A binder for this site faces a mixed chemical problem: on a largely helical surface, hydrophobic side chains lie among charged ones, many of them acidic. It must cover the former without stranding the latter. The target is a hemerythrin-related protein from Desulfobulbales, possibly a single domain, and the binder is a nanobody, numbered sequentially rather than by an antibody scheme. All structures and outcomes here are computed, so real binding may differ.

Target: MAVIKWQDTYNTGVEHFDGEHQQIVELIDLMFFTLRDRSGKDVTEEACKEIISYTEQHFIREEQAMRAVAYPYLEEHIAEHSRLKAEMLKLQRGISNNFPKGAAKFYRFIHKWFIIHIQEMDKKYAPYCKEIPEQKCSAALLLAPQGDAKRAVSLC

Starting nanobody, the first working design: QVQLQESGGGLVQAGGSLRLSCAASGSIDKILMMDWDRQAPGKQRELVATIFPFGLKAYADSVKGRFTISRDNAKNTVYLQMNSLKPEDTAVYYCNALVRLEQGDYKRYWGQGTQVTVSS

Structure prediction before any mutation:
């Protein structure tokens, strides 16, 4: 299976999230090299943890932005994020429990899923974010419910 | 081209410490991963320690608790602090890095190695 490597056709046009998507693709590609060159359990577990941790934070920020712009299909998008997170955690447990080819299964799952998710779902929210001035987008992220407003990152 | 420059090897008594350094230079867009490997005479090269982009670390079982990898991103430099050294740690230590080049390709680069000798 080849590395993904970022392509311009993956850009949604929301610059902040395009940057975060690029970072996730880079971590997925790093895991490819880890599996190829460094097949030890500890190394593959840590590569997996970096993907999960960054992706979970990315999903939180995306969902906050989609809520702030009143994206009408937010619930469907949250459900897809929840499904991915549950599958990543299940596959991570397989790695920790020494299931055969656990790290390769994790990699194949996220490799297959992530670009499809950008193309089929993330691009759909992008027009809603582009129609709101950047100052309002940043302020909406700072005011998002469920979190400390002072901990919101300057996004957009 | 990318070059890796190792330093800090030498002769040390068992129980002693050394700190290895490895600086990366050249046409680098990003360093994704930096590792230390070692090779004793007549043995295969083995991974010693690795550091991931957000700071998670992995170690060979034989060095856990004794060795610490760290990174200074501003200097493109990785370090290996080696404490409680044993004669079995005697090897040539190689720095290596997985690098994204400025043209977007990925490549792994290796240093020339630095000798570590631990006497009993």
């Amino acid at each position: 299976m080849a590395v993904i490597k970022w392509q311009d056709t993956y850009n949604t046009g929301v610059e902040h999230f395009d940057g975060e998507h690029q970072q996730i693709v880079e971590l997925i590609d790093l895991m490819f090299f880890t599996l190829r060159d460094r097949s030890g359990k500890d190394v593959t577990e840590e590569a997996c943890k970096e993907i999960i941790s960054y992706t979970e934070q990315h999903f939180i920020r995306e969902e906050q932005a989609m809520r702030a712009v009143a994206y009408p299909y937010l619930e469907e998008h949250i459900a897809e994020h929840s499904r991915l997170k549950a599958e990543m955690l299940k596959l991570q447990r397989g790695i920790s429990n020494n299931f055969p080819k656990g790290a390769a299964k994790f990699y194949r799952f996220i490799h297959k899923w992530f670009i499809i998710h950008i193309q089929e779902m993330d691009k759909k929210y992008a027009p809603y974010c582009k129609e709101i001035p950047e100052q309002k987008c940043s302020a909406a992220l700072l005011l998002a419910p469920q979190g400390d407003a002072k901990r919101a990152v300057s996004l957009c | 081209q990318v070059q890796l420059q190792e330093s800090g090897g030498g002769l040390v008594q068992a129980g002693g410490s050394l700190r290895l350094s490895c600086a990366a230079s050249g046409s680098i867009d990003k360093i994704l991963m930096m590792d230390w490997d070692r090779q004793a005479p007549g043995k295969q090269r083995e991974l010693v320690a690795t550091i991931f982009p957000f700071g998670l670390k992995a170690y060979a079982d034989s060095v856990k608790g004794r060795f610490t990898i760290s990174r200074d991103n501003a200097k493109n430099t990785v370090y290996l602090q080696m404490n409680s050294l044993k004669p079995e740690d005697t090897a040539v230590y190689y720095c290596n890095a997985l690098v994204r080049l400025e043209q977007g390709d990925y490549k792994r680069y290796w240093g020339q190695g630095t000798q570590v000798t631990v006497s009993s």

Binder F54, in CDR2, touches target Q23, L27, E50 and Y54. Characterise the effect of F54L on binding.

Result: Favourable; predicted binding improves, and the mutant becomes the working design. Leucine gives up Q23 but keeps the other contacts, including a backbone hydrogen bond to E50. It may fit beside the helix more easily than a rigid ring.

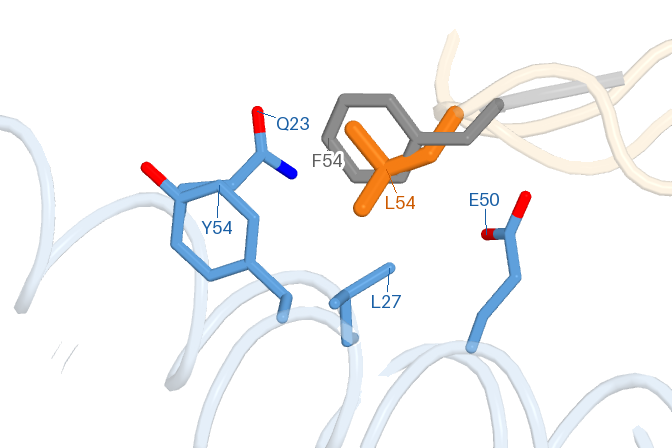
F54L among target Q23, L27, E50 and Y54, with the old side chain gray, the new one orange and target residues blue. Each close-up shows one of several predicted models, with close polar atoms joined by dashes; the text counts only contacts that most of the models share.

Binder M33, in CDR1, rests against target L30. Comment on whether M33R favours or disfavours binding.

Result: It strongly disfavours predicted binding. Arginine keeps L30 and hydrogen-bonds to target T34, but salt bridges from binder K30 to target E26 and binder D35 to target R38 disappear. In these surroundings it may displace other pairings.

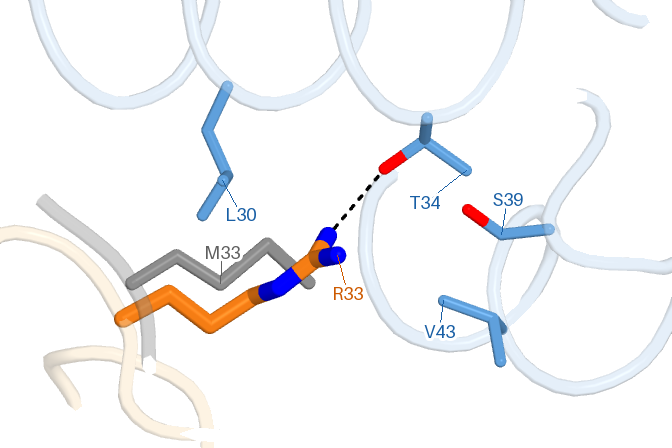
M33R near target L30, T34, S39 and V43.

Binder R108, in CDR3, pairs with target D37 but lies near the like charge of target R38. Does binding get worse or better with R108Y?

Result: Much worse, most likely. Tyrosine lies against both residues, but the salt bridge goes, as do links from binder K64 to target D42 and binder N96 to R38. Here those losses seem to outweigh any relief from repulsion.

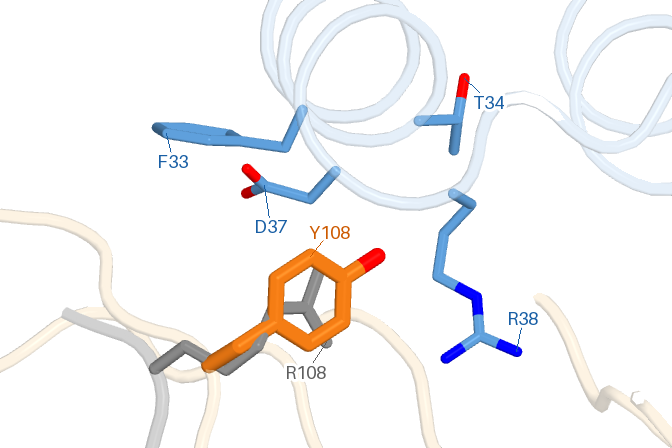
R108Y near target F33, T34, D37 and R38.

Binder A58, in CDR2, contacts target V43 and E46. Characterise the effect of A58I.

Result: Unfavourable; modelled binding suffers. Isoleucine also reaches target D42, but that residue loses binder K64, and target E50 loses its hydrogen bond to binder G55. The added bulk may prop the surfaces apart.

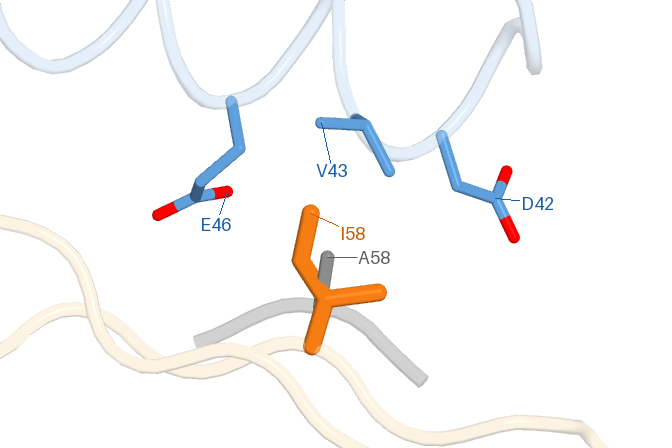
A58I beside target D42, V43 and E46.

Binder K30, in CDR1, forms a salt bridge with target E26. Comment on whether K30Y favours binding.

Result: It disfavours binding in the model. Tyrosine still touches E26 but cannot balance its charge, the likely cost.

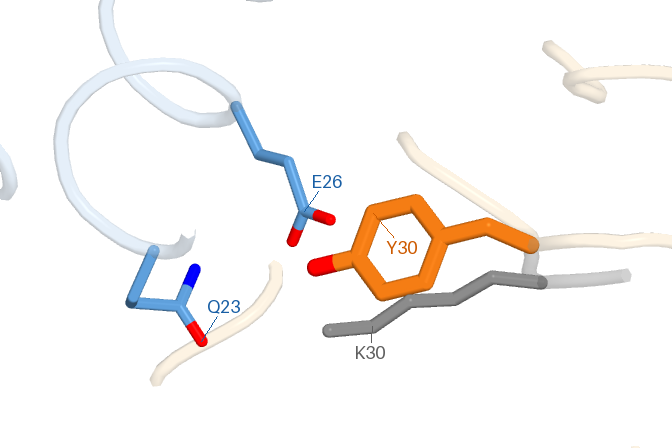
K30Y beside target Q23 and E26.

In CDR1, binder L32 only grazes target E26 and L30, while binder A58 meets target V43 and E46. Is binding worse or better with L32F/A58S?

Result: Worse, the prediction says. Phenylalanine settles against E26, serine loses V43, and binder Y106 loses its hydrogen bond to target D29. Either replacement could be responsible.

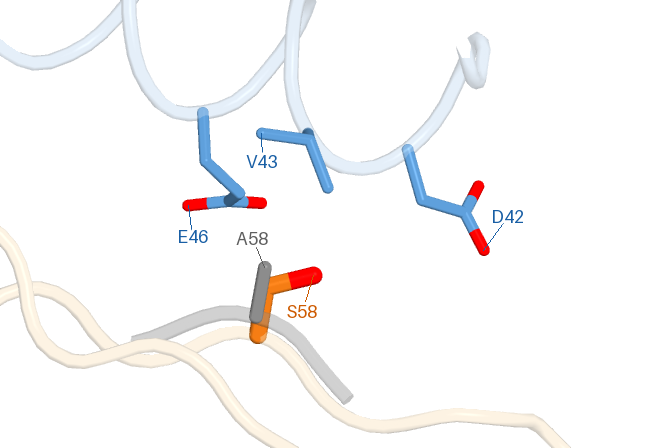
A58S beside target D42, V43 and E46.

Binder F52, in CDR2, lies among target L30, V43, E46, A47 and E50. Characterise the effect of F52Y.

Result: Unfavourable; binding is expected to weaken. Tyrosine trades packing against V43 for a hydrogen bond to its backbone. That bond may not repay the cost of burying a hydroxyl among hydrophobic groups.

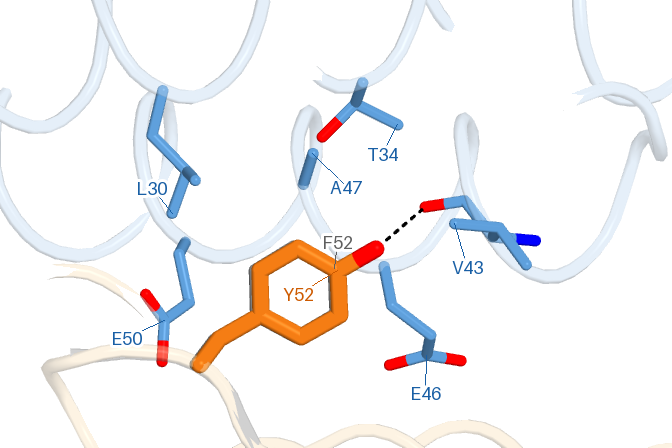
F52Y among target L30, T34, V43, E46, A47 and E50.

Binder T50, also in CDR2, touches target V43, as its neighbour F52 does. Comment on whether T50G/F52T favours or disfavours binding.

Result: It heavily disfavours predicted binding, and the nanobody cannot be placed reliably. Shrinking both side chains probably leaves the target's hydrophobic patch poorly covered.

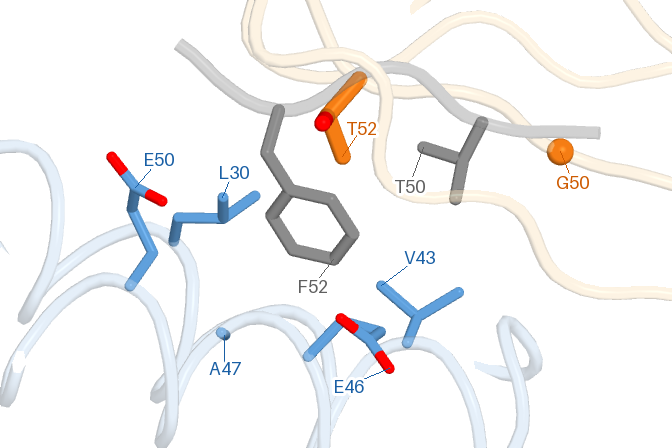
T50G/F52T near target L30, V43, E46, A47 and E50.

Binder M33 and F52 both contact target L30, and binder R108 pairs with target D37. Does binding get worse or better with M33R/F52L/R108Y?

Result: Better, most likely, and all three replacements enter the working design. R33 keeps L30 and hydrogen-bonds to target S39, L52 contacts target E46, A47 and E50, and Y108 hydrogen-bonds to D37. The gain comes despite lost salt bridges to target R38, and although M33R and R108Y each did badly alone. Perhaps the smaller leucine makes room for arginine, but no mutant tests F52L by itself.

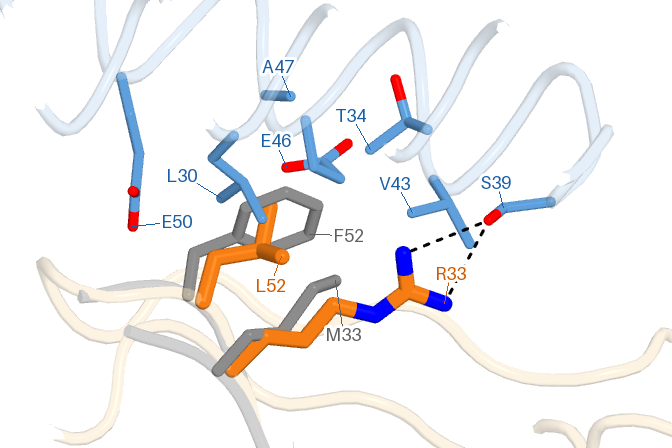
M33R and F52L among target L30, T34, S39, V43, E46, A47 and E50.

Binder L56, in CDR2, lies along target E46, K49 and E50. Characterise the effect of L56S.

Result: Neutral; predicted binding is essentially unaltered, and L56 stays. Serine loses K49 but keeps the backbone hydrogen bond to E50 and adds another, apparently an even exchange on this charged surface.

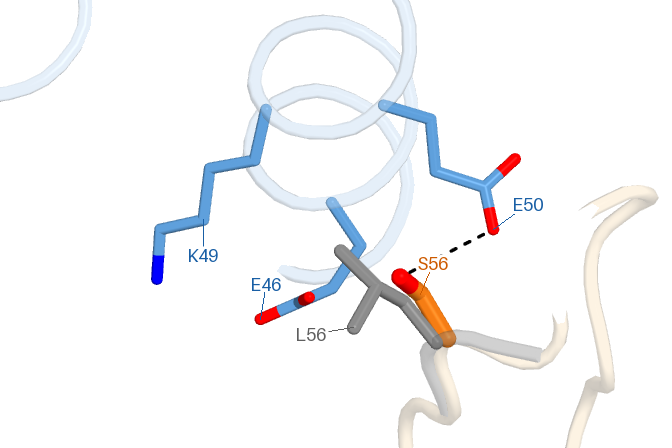
L56S beside target E46, K49 and E50.

Binder R33 hydrogen-bonds to target S39. In CDR3, binder Y106 touches target V3, D29 and F33 and hydrogen-bonds to D29. Comment on whether R33K/Y106I favours binding.

Result: It sharply disfavours computed binding. Lysine retains only target L30, isoleucine only target F33, and binder D105 loses its salt bridge to target K5. Both lost hydrogen bonds may matter, though their shares cannot be separated.

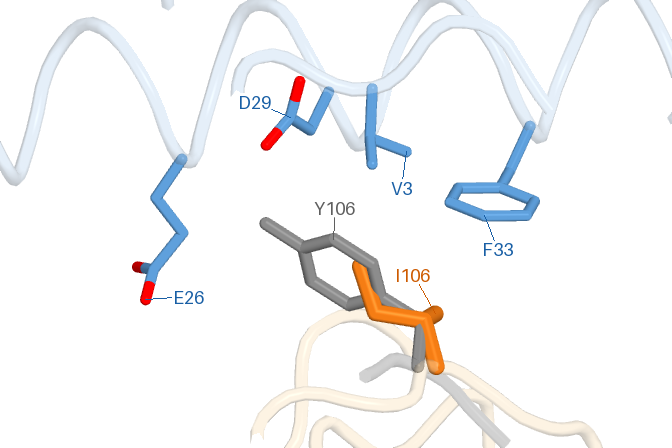
Y106I near target V3, E26, D29 and F33.

Binder L54 contacts target L27, E50 and Y54. Is binding worse or better with L54V?

Result: Far worse, most likely. The nanobody shifts, and valine meets target Q23 and Y54 while losing L27 and the backbone bond to E50. Valine is probably too short to span a gap that leucine and phenylalanine both reach across.

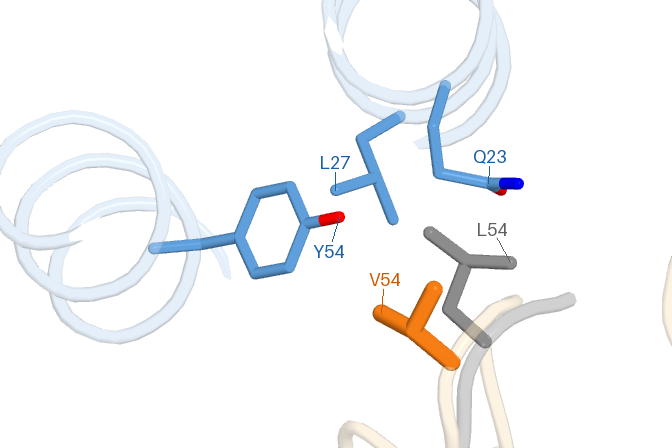
L54V near target Q23, L27 and Y54, with the old binder laid onto the new pose.

Binder Y106 offers its ring to target V3 and F33 and a hydrogen bond to target D29. Characterise the effect of Y106E.

Result: Very unfavourable; predicted binding suffers, with no dependable pose. Glutamate removes the ring and would bring negative charge close to D29, both plausible penalties.

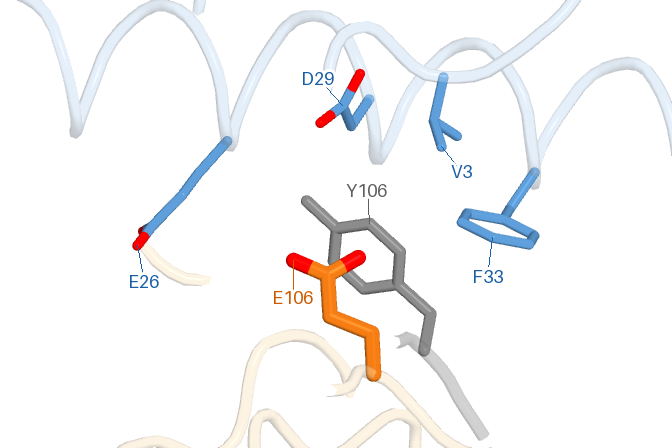
Y106E laid onto the earlier design's pose, near target V3, E26, D29 and F33.

In CDR3, binder R100 forms a salt bridge with target E26, and binder Y108 hydrogen-bonds to target D37. Comment on whether R100L/Y108Q favours or disfavours binding.

Result: It favours predicted binding, and both replacements are kept. Leucine still rests on E26, glutamine only brushes target R36 and D37, and binder R33 gains a hydrogen bond to target T34. With two polar links lost, the contacts do not readily explain the gain, and neither replacement can be singled out.

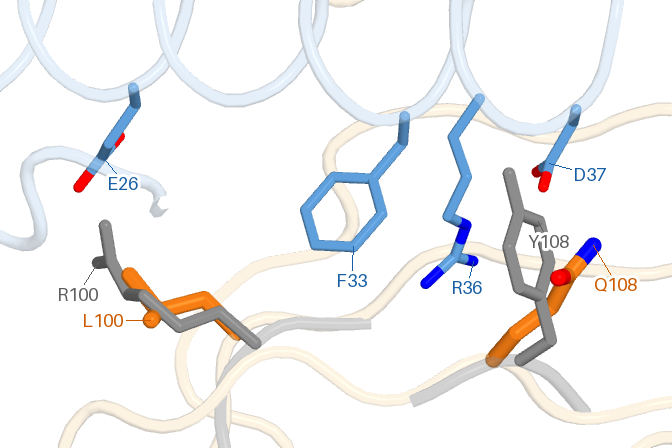
R100L/Y108Q near target E26, F33, R36 and D37.

Binder T50 sits against target V43, while binder Q108 hardly reaches target R36 and D37. Does binding get worse or better with T50Y/Q108W?

Result: Much worse, by prediction, and no trustworthy pose emerges. Tyrosine may be too large beside V43, though tryptophan could also be at fault.

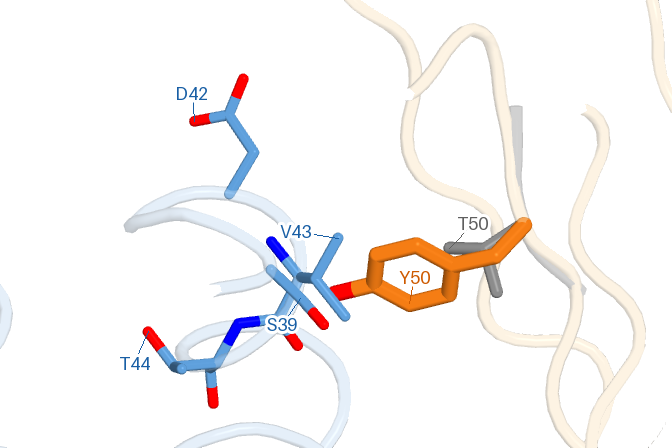
T50Y laid onto the earlier design's pose, near target S39, D42, V43 and T44.

Binder R33 reaches target L30, T34 and S39, and binder L52 covers target E46, A47 and E50. Characterise the effect of R33N/L52N.

Result: Very unfavourable; modelled binding suffers and the placement becomes uncertain. Two short polar side chains probably supply neither arginine's reach nor leucine's hydrophobic surface.

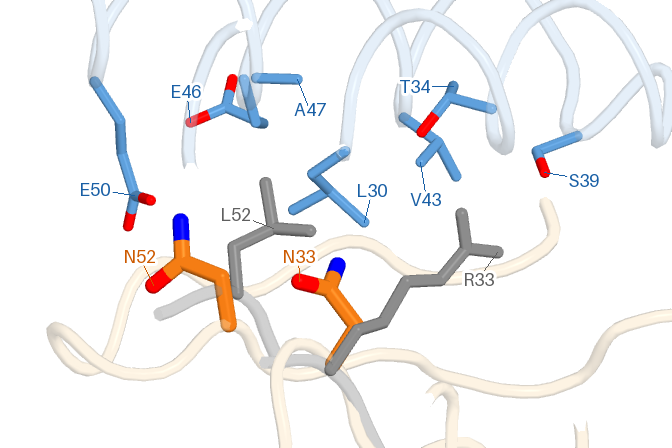
R33N/L52N laid onto the earlier design's pose, near target L30, T34, S39, V43, E46, A47 and E50.

Binder Y106 still contacts target V3, F33 and the acidic D29. Comment on whether Y106R favours binding.

Result: It strongly disfavours predicted binding, leaving no convincing pose. Arginine might have paired with D29, but both charges fare badly here, suggesting that tyrosine's shape and hydrogen bonding matter more.

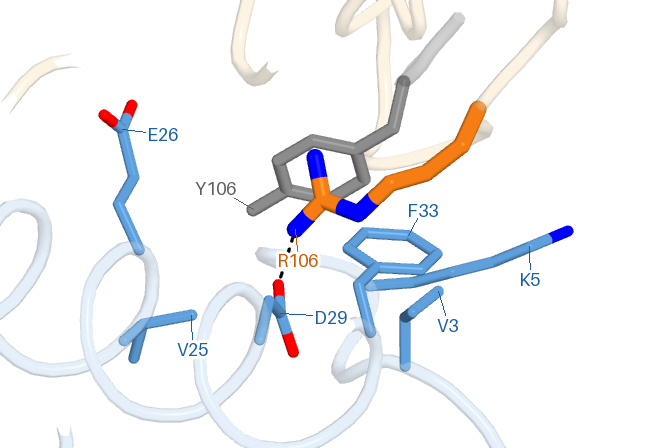
Y106R laid onto the earlier design's pose, near target V3, K5, V25, E26, D29 and F33.

The best design overall carries M33R/F52L/F54L/R100L/R108Q. It is predicted to bind far better than the start, with a confidently modelled interface.

Final nanobody: QVQLQESGGGLVQAGGSLRLSCAASGSIDKILRMDWDRQAPGKQRELVATILPLGLKAYADSVKGRFTISRDNAKNTVYLQMNSLKPEDTAVYYCNALVLLEQGDYKQYWGQGTQVTVSS

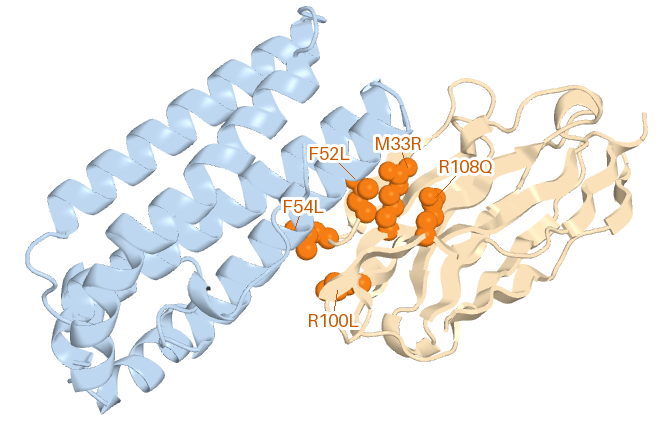
The final complex, with the target pale blue, the binder pale orange and side chains that differ from the start as orange spheres.

The predictions favour a hydrophobic CDR2 of moderate bulk: binder L54 against target L27 and Y54, binder P53 over target L27 and L30, and binder L52 by target A47, with backbone hydrogen bonds to target E50. They also favour binder Y106 across target V3, D29 and F33, a positive residue at binder 30 facing target E26, and small side chains at binder 50 and 58 beside target V43. Binder R33, reaching target T34 and S39, is favoured only in designs that also carry L52. Binder 56 accepts leucine or serine, and salt bridges at binder 100 and 108 appear dispensable in the final setting.

The predictions discourage charge at binder 106, valine at 54, tyrosine at 52 and added bulk at 58, as well as the combinations that put short polar residues at 52. They also caution against judging a replacement without its neighbours, since one that hurts alone can belong to a better combination.